# Side-chain swaps in a minibinder against a HicB family antitoxin

The target is a HicB family antitoxin of a type II toxin-antitoxin system from the Terrabacteria group, possibly one domain of it: MNTTLEEALSCHYRFDVIADPDGGYVVRFPDLPVCMTQVENVDEVSAAAEEIRTLWIETTFDLGQEIPLPTYPEEFSGKFNVRIPRSLHRDLVHRAEEEGVSLNQLVVSLLSDRSRWGTQSPGPQTTQRSSDPRKLAKVR

The starting design is a 91-residue minibinder: GNFTREQLQKILDEIIELAREFGKQPIGSSYEGNRKAIAELVKGFDKEDLEELTIMFIEEMGRPEELVLRDKNLRKFTVETLKFFRSLLNQ

Co-folded model of the target and the binder:
């Protein structure tokens, strides 16, 4: 809960812009319930976002209601890049062919075997299945 | 304010019924009839009444917020009603 109106108005809230296939743009603030508006042109979005955010915050503050703090959910796209030795690349391709799966599917299955990550995995574990690659860096 | 929470709830219920009926109309239907109906429902409200009703409306539409975002008519109703409440609050 923010302590003053000025603090709430200065917070950086993320907002979504949702293009309608039939035209127009919806602007909404995930952290501020039902704080939304719509415009016809994309060049109107920033002004509309500021206008509706300000109204929402001022109205909620005037009534003494809680103004939620911004959140910034961590996103994992599931995509990342690695550079591997040429021999490993060859071995993975050949194994994927032998197993009748795509290279991507094979790599996912190998990475999913958490027993080979060395030390404790961060989540619940089940029966061990295959080798454990080194822990990988986050994507994005 | 001039209205009790129970009176505000009854007015909110009528506004939500307008939202349901607008959701059944063809895409592109005019909001104007709803604005006029809401204006009549909030006749006599002071600023405190309007602010309380606005928060109550936000809470009510927040429960199905994902549906509101995906349904063009409910989205239009919600946005236009909030714009109308804002215009009344700003004089």
């Amino acid at each position: 809960m923010n302590t003053t109106l000025e603090e709430a108005l200065s917070c950086h809230y993320r907002f979504d812009v949702i293009a309608d296939p039939d035209g127009g743009y919806v602007v909404r603030f995930p952290d501020l319930p039902v704080c939304m508006t719509q415009v016809e042109n994309v060049d109107e979005v920033s002004a509309a976002a500021e206008e509706i955010r300000t109204l929402w915050i001022e109205t909620t503050f005037d009534l003494g209601q809680e103004i939620p703090l911004p959140t910034y959910p961590e996103e994992f796209s599931g995509k990342f890049n690695v550079r591997i030795p040429r021999s490993l690349h060859r071995d993975l391709v050949h194994r994927a062919e032998e197993e009748g799966v795509s290279l991507n599917q094979l790599v996912v299955s190998l990475l999913s075997d958490r027993s080979r990550w060395g030390t404790q995995s961060p989540g619940p574990q089940t029966t061990q299945r295959s080798s454990d690659p080194r822990k990988l860096a986050k994507v994005r | 304010g001039n209205f009790t929470r129970e009176q505000l709830q009854k007015i909110l219920d009528e506004i939500i019924e307008l939202a349901r009926e607008f959701g059944k109309q063809p895409i592109g239907s005019s909001y104007e009839g709803n604005r006029k109906a809401i204006a009549e429902l909030v006749k006599g409200f002071d600023k405190e009444d309007l602010e309380e009703l606005t928060i109550m409306f936000i809470e009510e539409m927040g429960r199905p917020e994902e549906l509101v975002l995906r349904d063009k008519n409910l989205r239009k109703f919600t946005v236009e009603t909030l714009k109308f409440f804002r215009s009344l609050l700003n004089q």

The binder's third and fourth helices lie across a mixed site. Target strands and loops supply nonpolar Val26, Val34 and Met36 alongside charged Asp20 and Arg28, while a target helix supplies Leu55, Thr59 and Leu63 among acidic neighbours.

All structures are computed, and every statement about binding comes from a prediction, not a measurement. Each candidate is made from the best design so far and compared with it. Swaps always refer to binder residues.

## Leu89Phe

Leu89, in helix 4, only grazes target Thr59. With phenylalanine here, the candidate ranks about the same and is set aside. The ring rests against target Leu55, a contact that apparently adds little.

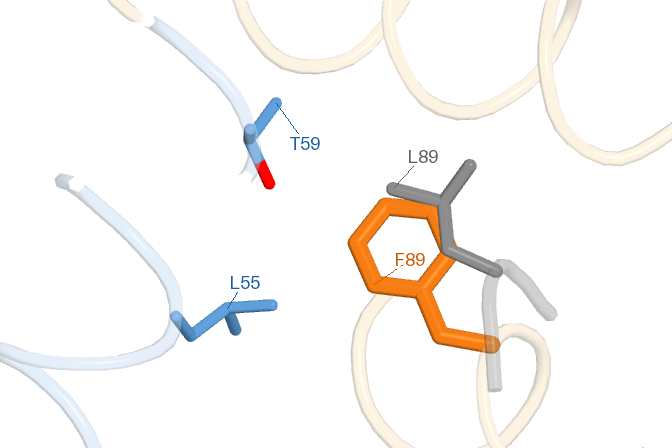
Leu89Phe, with the old side chain in gray, the new one in orange, and target Leu55 and Thr59 in blue. Each close-up shows one of several predicted models, with close polar atoms joined by dashes; the description keeps to bonds found in a majority of the models.

## Lys47Glu

This swap reverses the charge of a helix 3 lysine in marginal contact with target Asp62. Predicted affinity is essentially unchanged, and lysine stays. The glutamate finds no stable partner, and binder Glu51 and Thr54 lose their packing against target Asp62 and Thr59 at no evident cost.

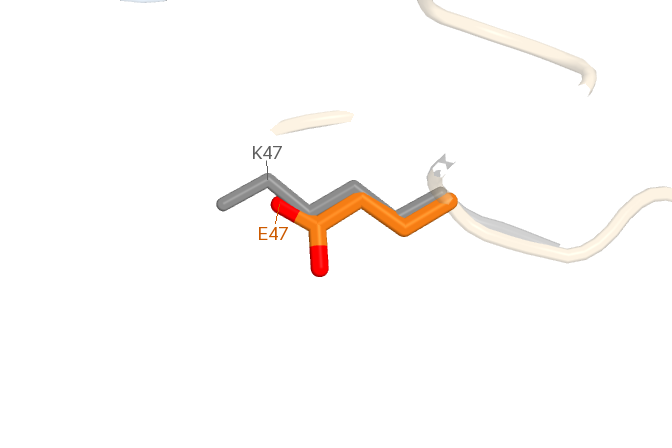
Lys47Glu, with the old binder overlaid on the new pose and no target residue near enough to draw.

## Pro64Asn

Pro64 lies within helix 3 and has no lasting contact with the target. The asparagine candidate ranks far better and becomes the best design so far. The binder shifts, Asn64 meets target Leu136, and binder Lys72 gains a hydrogen bond to the backbone of target Gly23. Proline cannot donate a helical backbone hydrogen bond, so its removal may matter more than anything asparagine touches.

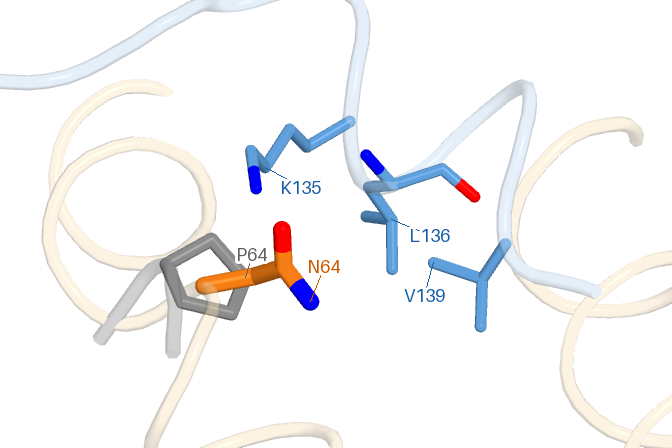
Pro64Asn beside target Lys135, Leu136 and Val139, with the old binder overlaid on the new pose.

## Asn64Glu, Glu65Ile and Lys72Arg

Before these swaps, Asn64 touches target Leu136 and Lys72 bonds to target Gly23. Glu65 forms a salt bridge with target Arg28, bonds to the target's Val34 backbone and lies against its Met36. The modelled interaction holds about level, and none of the swaps is kept. Glu64 loses contact and Ile65 only brushes Arg28, but Arg72 adds salt bridges to target Asp20 and Glu40. Gains may offset losses, and the tolerance of Glu64 fits the idea that proline was the obstacle.

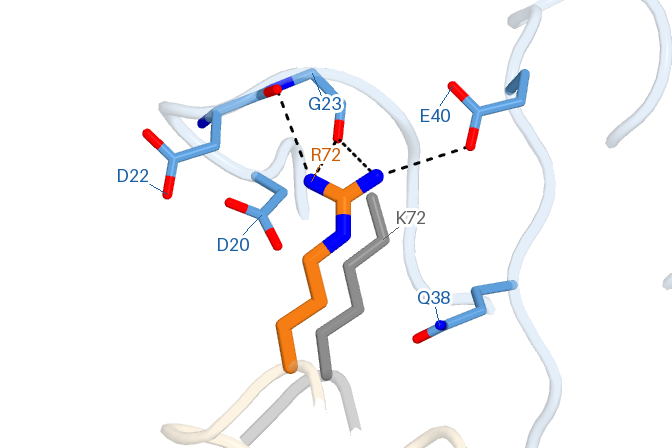
Lys72Arg among target Asp20, Asp22, Gly23, Gln38 and Glu40.

## Leu82Asp

Leu82, in helix 4, makes light contact with target Val34. Aspartate here gives a lower predicted affinity, so leucine remains. The new side chain has no steady partner, and in the shifted pose binder Arg86 loses salt bridges to target Glu58 and Asp62. A carboxylate probably suits neither the nonpolar surface nor the acidic helix nearby.

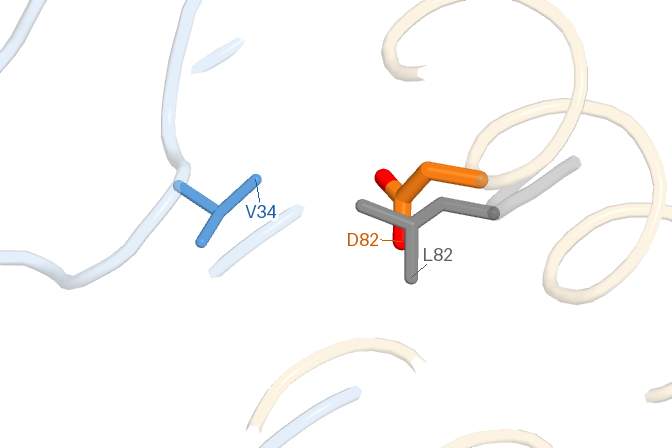
Leu82Asp near target Val34.

## Thr78Tyr

Thr78, a turn earlier in helix 4, also just reaches target Val34. The tyrosine candidate is predicted to bind much more tightly and is carried forward. Tyr78 lies against Val34 and hydrogen-bonds to its backbone. As the pose adjusts, binder Lys72 pairs with target Glu40 and binder Arg75 meets target Gln38. Tyrosine's reach likely lets it cover a nonpolar patch and satisfy a backbone group at once.

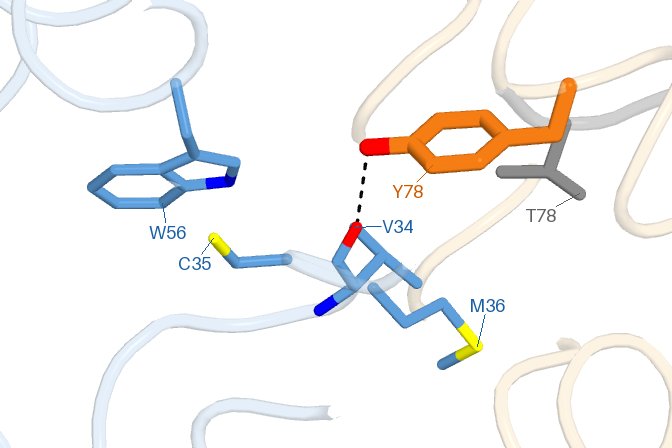
Thr78Tyr with target Val34, Cys35, Met36 and Trp56.

## Gly23Met

The binder's Gly23, in helix 1, makes no persistent contact with the target. Methionine leaves the ranking about where it was, and the candidate is not adopted. The longer side chain finds no partner either.

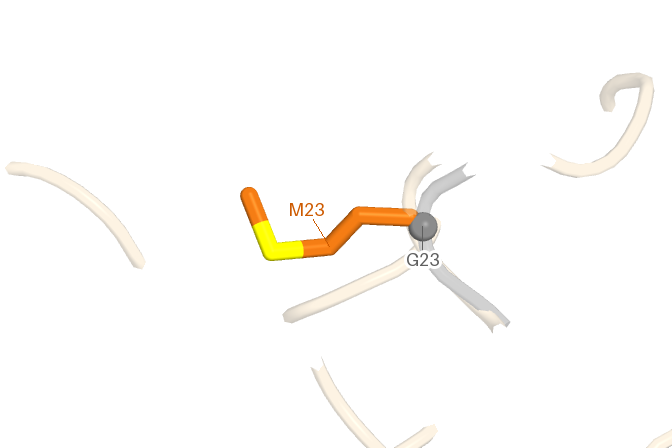
Gly23Met, with no target residue close enough to show.

## Gly23Met, Ile58Met and Arg86His

Gly23Met now accompanies two other swaps. Binder Ile58 skims target Val34, Thr59 and Leu63, while Arg86 lies along target Leu55, Glu58 and Thr59 and forms salt bridges with that helix's Glu58 and Asp62. This candidate is superior by the score, and all three swaps are kept.

In the shifted pose, Met58 reaches target Trp56. His86 retains the Leu55 and Thr59 contacts and trades the salt bridges for a hydrogen bond to target Glu58. Met23 still touches no target residue and was neutral alone, so the gain probably comes from Met58, His86 or both.

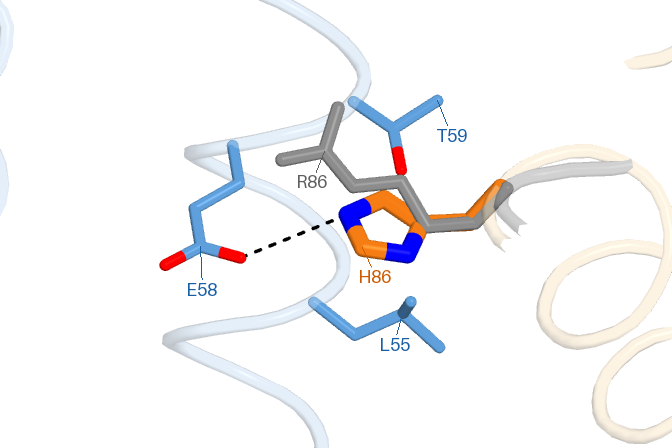
Arg86His against target Leu55, Glu58 and Thr59, with the old binder overlaid on the new pose.

## Glu60Tyr

Glu60, in helix 3, has no regular target partner. Predicted affinity hardly moves with tyrosine, and the swap is dropped. Tyr60 nevertheless contacts target Leu136, Ala137 and Val139 and bonds to the Ala137 backbone. Extra contact near the target's C-terminus seems to count for little.

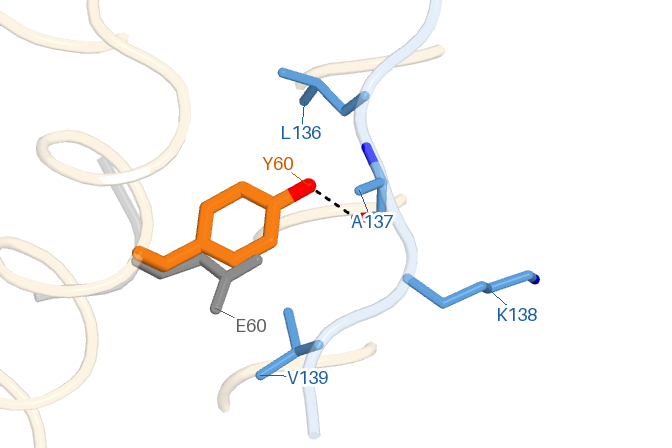
Glu60Tyr beside target Leu136, Ala137, Lys138 and Val139.

## Leu67Val, Arg75Ser and Val79Trp

Leu67 touches target Leu136, and Val79 sits against target Thr37 and Ile52. Arg75 forms a salt bridge with target Asp20, lies across target Val26, Met36 and Gln38, and hydrogen-bonds to the last. With the three swaps, the modelled interaction gets far weaker and the candidate is discarded.

Val67 and Ser75 lose contact, and binder Met61 and Glu65 let go of target Val34. Trp79 bonds to Thr37 and extends to target Glu51 and Leu55. Loss of the arginine's network is a plausible cause, although crowding by tryptophan or the shorter residue 67 could contribute.

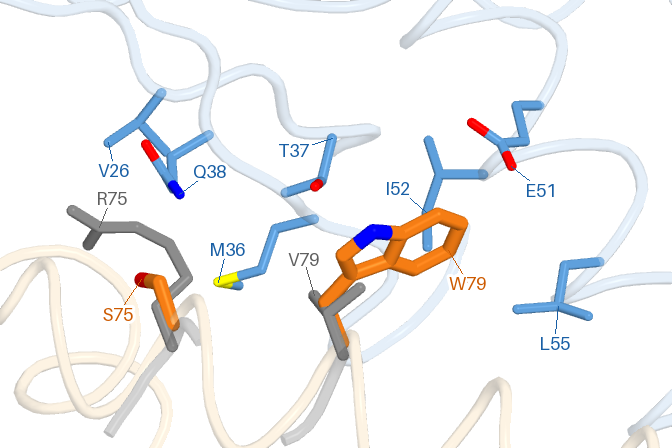
Val79Trp and Arg75Ser with target Val26, Met36, Thr37, Gln38, Glu51, Ile52 and Leu55.

## Glu51Lys

The binder's Glu51, in helix 3, rests against target Leu63. Reversing its charge yields a similar rank, so glutamate stays. Lysine keeps that contact and bonds to the backbone of target Asp62, while binder Val79 loses target Ile52. Either charge appears acceptable here.

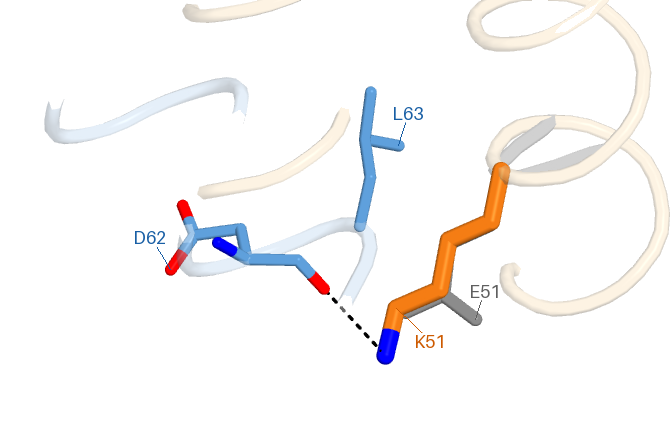
Glu51Lys next to target Asp62 and Leu63.

## Glu17Phe, Arg20Lys and Ile55Met

In helix 1, Glu17 has no steady target contact and Arg20 bonds to the backbone of target Leu136. In helix 3, Ile55 touches target Leu63 and Gln65. The candidate is roughly equal by the score and is not retained. Phe17 and Lys20 lack partners, Met55 keeps only Gln65, and binder Asn64 and Leu67 leave Leu136. A new salt bridge from binder Lys83 to target Glu51 may compensate, or the lost contacts may be minor.

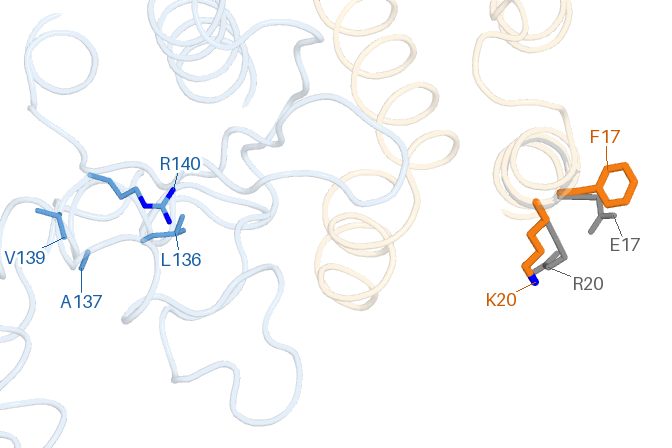
Arg20Lys and Glu17Phe with target Leu136, Ala137, Val139 and Arg140.

## Glu66Ile, Leu74Asn and Leu82Ile

Glu66 brushes the target loop from Arg129 to Ser131, Leu74 contacts target Leu136, and Leu82 now lies against target Leu55 and Thr59. This combination is predicted to bind far more weakly and is rejected. Ile66 and Asn74 make no stable contacts, and Ile82 scarcely reaches Leu55. The pose shifts, costing binder Glu65 its bond to target Val34 and its contact with target Met36. Given the earlier aspartate result, leucine's shape may matter at position 82, but no swap is isolated here.

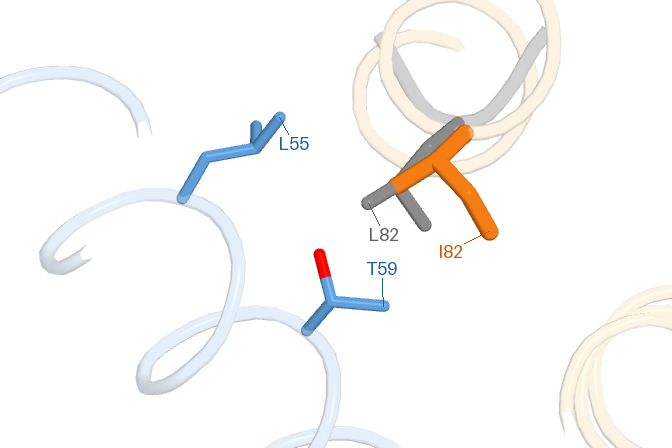
Leu82Ile facing target Leu55 and Thr59.

## Arg20Lys

Here Arg20, which bonds to the backbone of target Leu136, is swapped alone. The ranking shows no real change, and arginine is retained. Lysine loses the bond, and binder Asn64 and Leu67 again part from Leu136, suggesting that these contacts are dispensable.

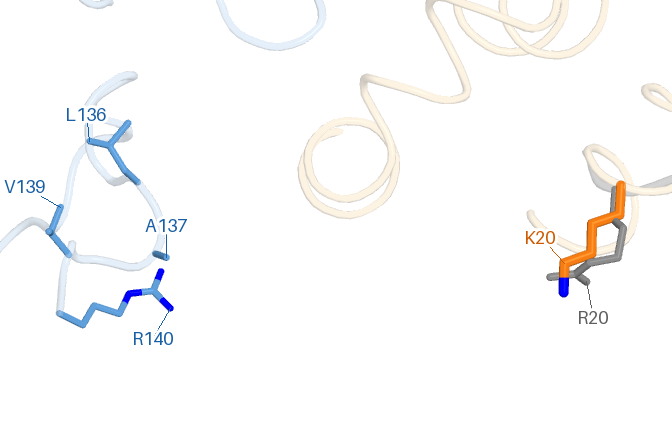
Arg20Lys near target Leu136, Ala137, Val139 and Arg140.

## Leu69Met, Arg70His and Leu74Phe

Leu69 lies against target Arg28 and Met36, Arg70 has no settled partner, and Leu74 touches target Leu136. Predicted binding stays comparable, and the best design so far stands. Met69 contacts target Ile18, Val26 and Met36, while His70 and Phe74 are unengaged. Binder Glu65 loses its salt bridge as Lys83 gains one with target Glu51. Position 74 thus seems not to need Leu136, though it may still need to be nonpolar.

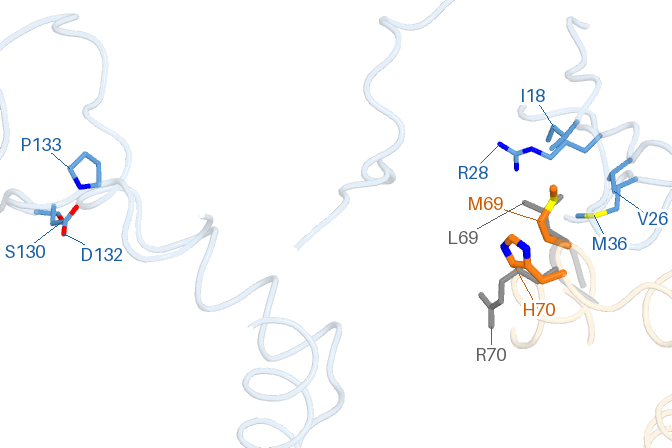
Leu69Met and Arg70His with target Ile18, Val26, Arg28, Met36, Ser130, Asp132 and Pro133.

## Lys83Arg

Lys83, in helix 4, makes glancing contact with target Glu51 and Leu55. The arginine candidate ranks about level and is not taken forward. Arg83 forms a salt bridge with that glutamate and settles against Leu55, but the cost of taking water from the charges may cancel the benefit.

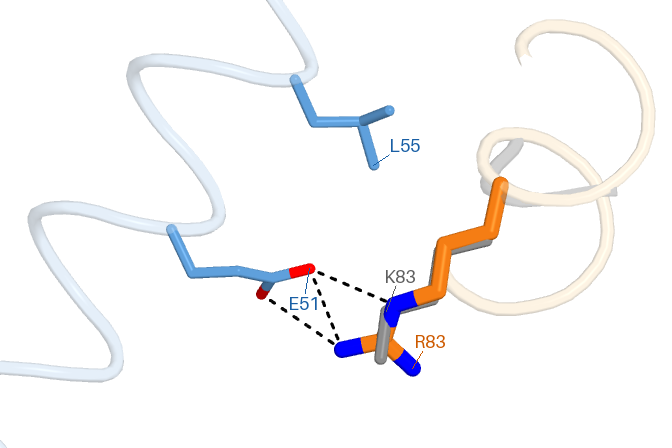
Lys83Arg beside target Glu51 and Leu55.

## Met58Leu

Met58 rests against target Trp56. With leucine, the modelled interaction is about as strong as before, and methionine stays. Leu58 gives up Trp56 and only skims target Val34 and Leu63. The tryptophan contact therefore looks inessential, which hints that His86 contributed to the earlier gain without proving it.

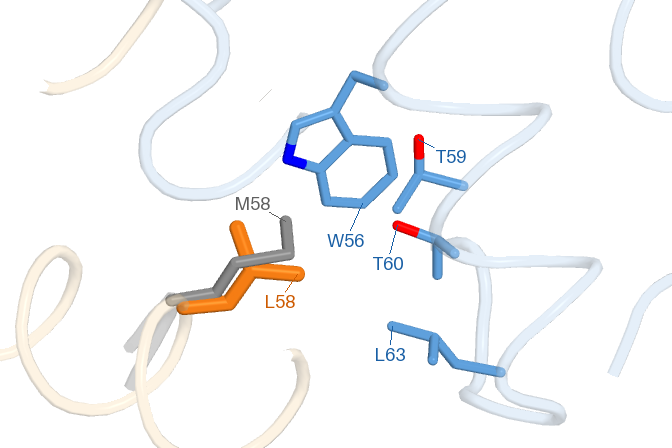
Met58Leu with target Trp56, Thr59, Thr60 and Leu63.

## The resulting design and what the predictions favor

The best design overall carries Gly23Met, Ile58Met, Pro64Asn, Thr78Tyr and Arg86His. It ranks far better than the start, and its interface is predicted with confidence.

Its sequence is: GNFTREQLQKILDEIIELAREFMKQPIGSSYEGNRKAIAELVKGFDKEDLEELTIMFMEEMGRNEELVLRDKNLRKFYVETLKFFHSLLNQ

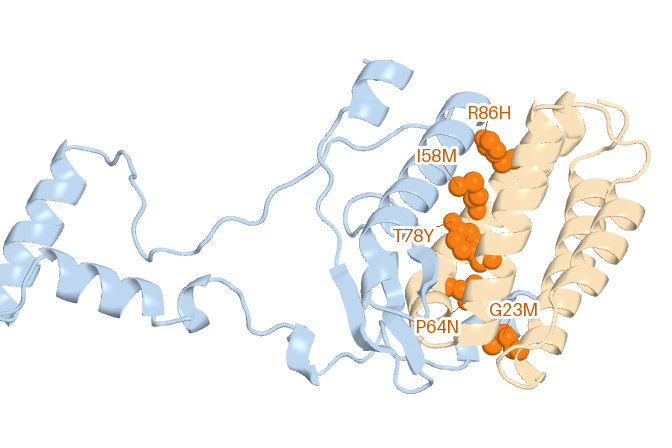
The final complex, with the target in pale blue, the binder in pale orange and side chains that differ from the start as orange spheres.

The predictions favor a binder whose fourth helix spans the target's Val34 and Met36 patch and its Leu55 and Thr59 helix face. The clearest preferences, each supported by a single swap, are tyrosine at binder position 78, engaging both the side chain and backbone of target Val34, and a replacement for proline, such as asparagine, at position 64 in helix 3.

Evidence resting largely on combined swaps favors leucine at binder position 82, arginine at 75 to reach target Asp20, a compact nonpolar residue at 79, and histidine at 86 together with methionine or leucine at 58. Binder Glu65 and nonpolar residues at 68 and 69 complete the cover of the patch, with some latitude at 65 and 69.

The changes to avoid are aspartate at 82 and the two combinations that disturb Arg75 or Leu82, both of which also break Glu65's bond to the target backbone. Added contacts with the target's C-terminal stretch, charge reversals at binder positions 47 and 51, and an extra salt bridge from position 83 leave predicted affinity about the same.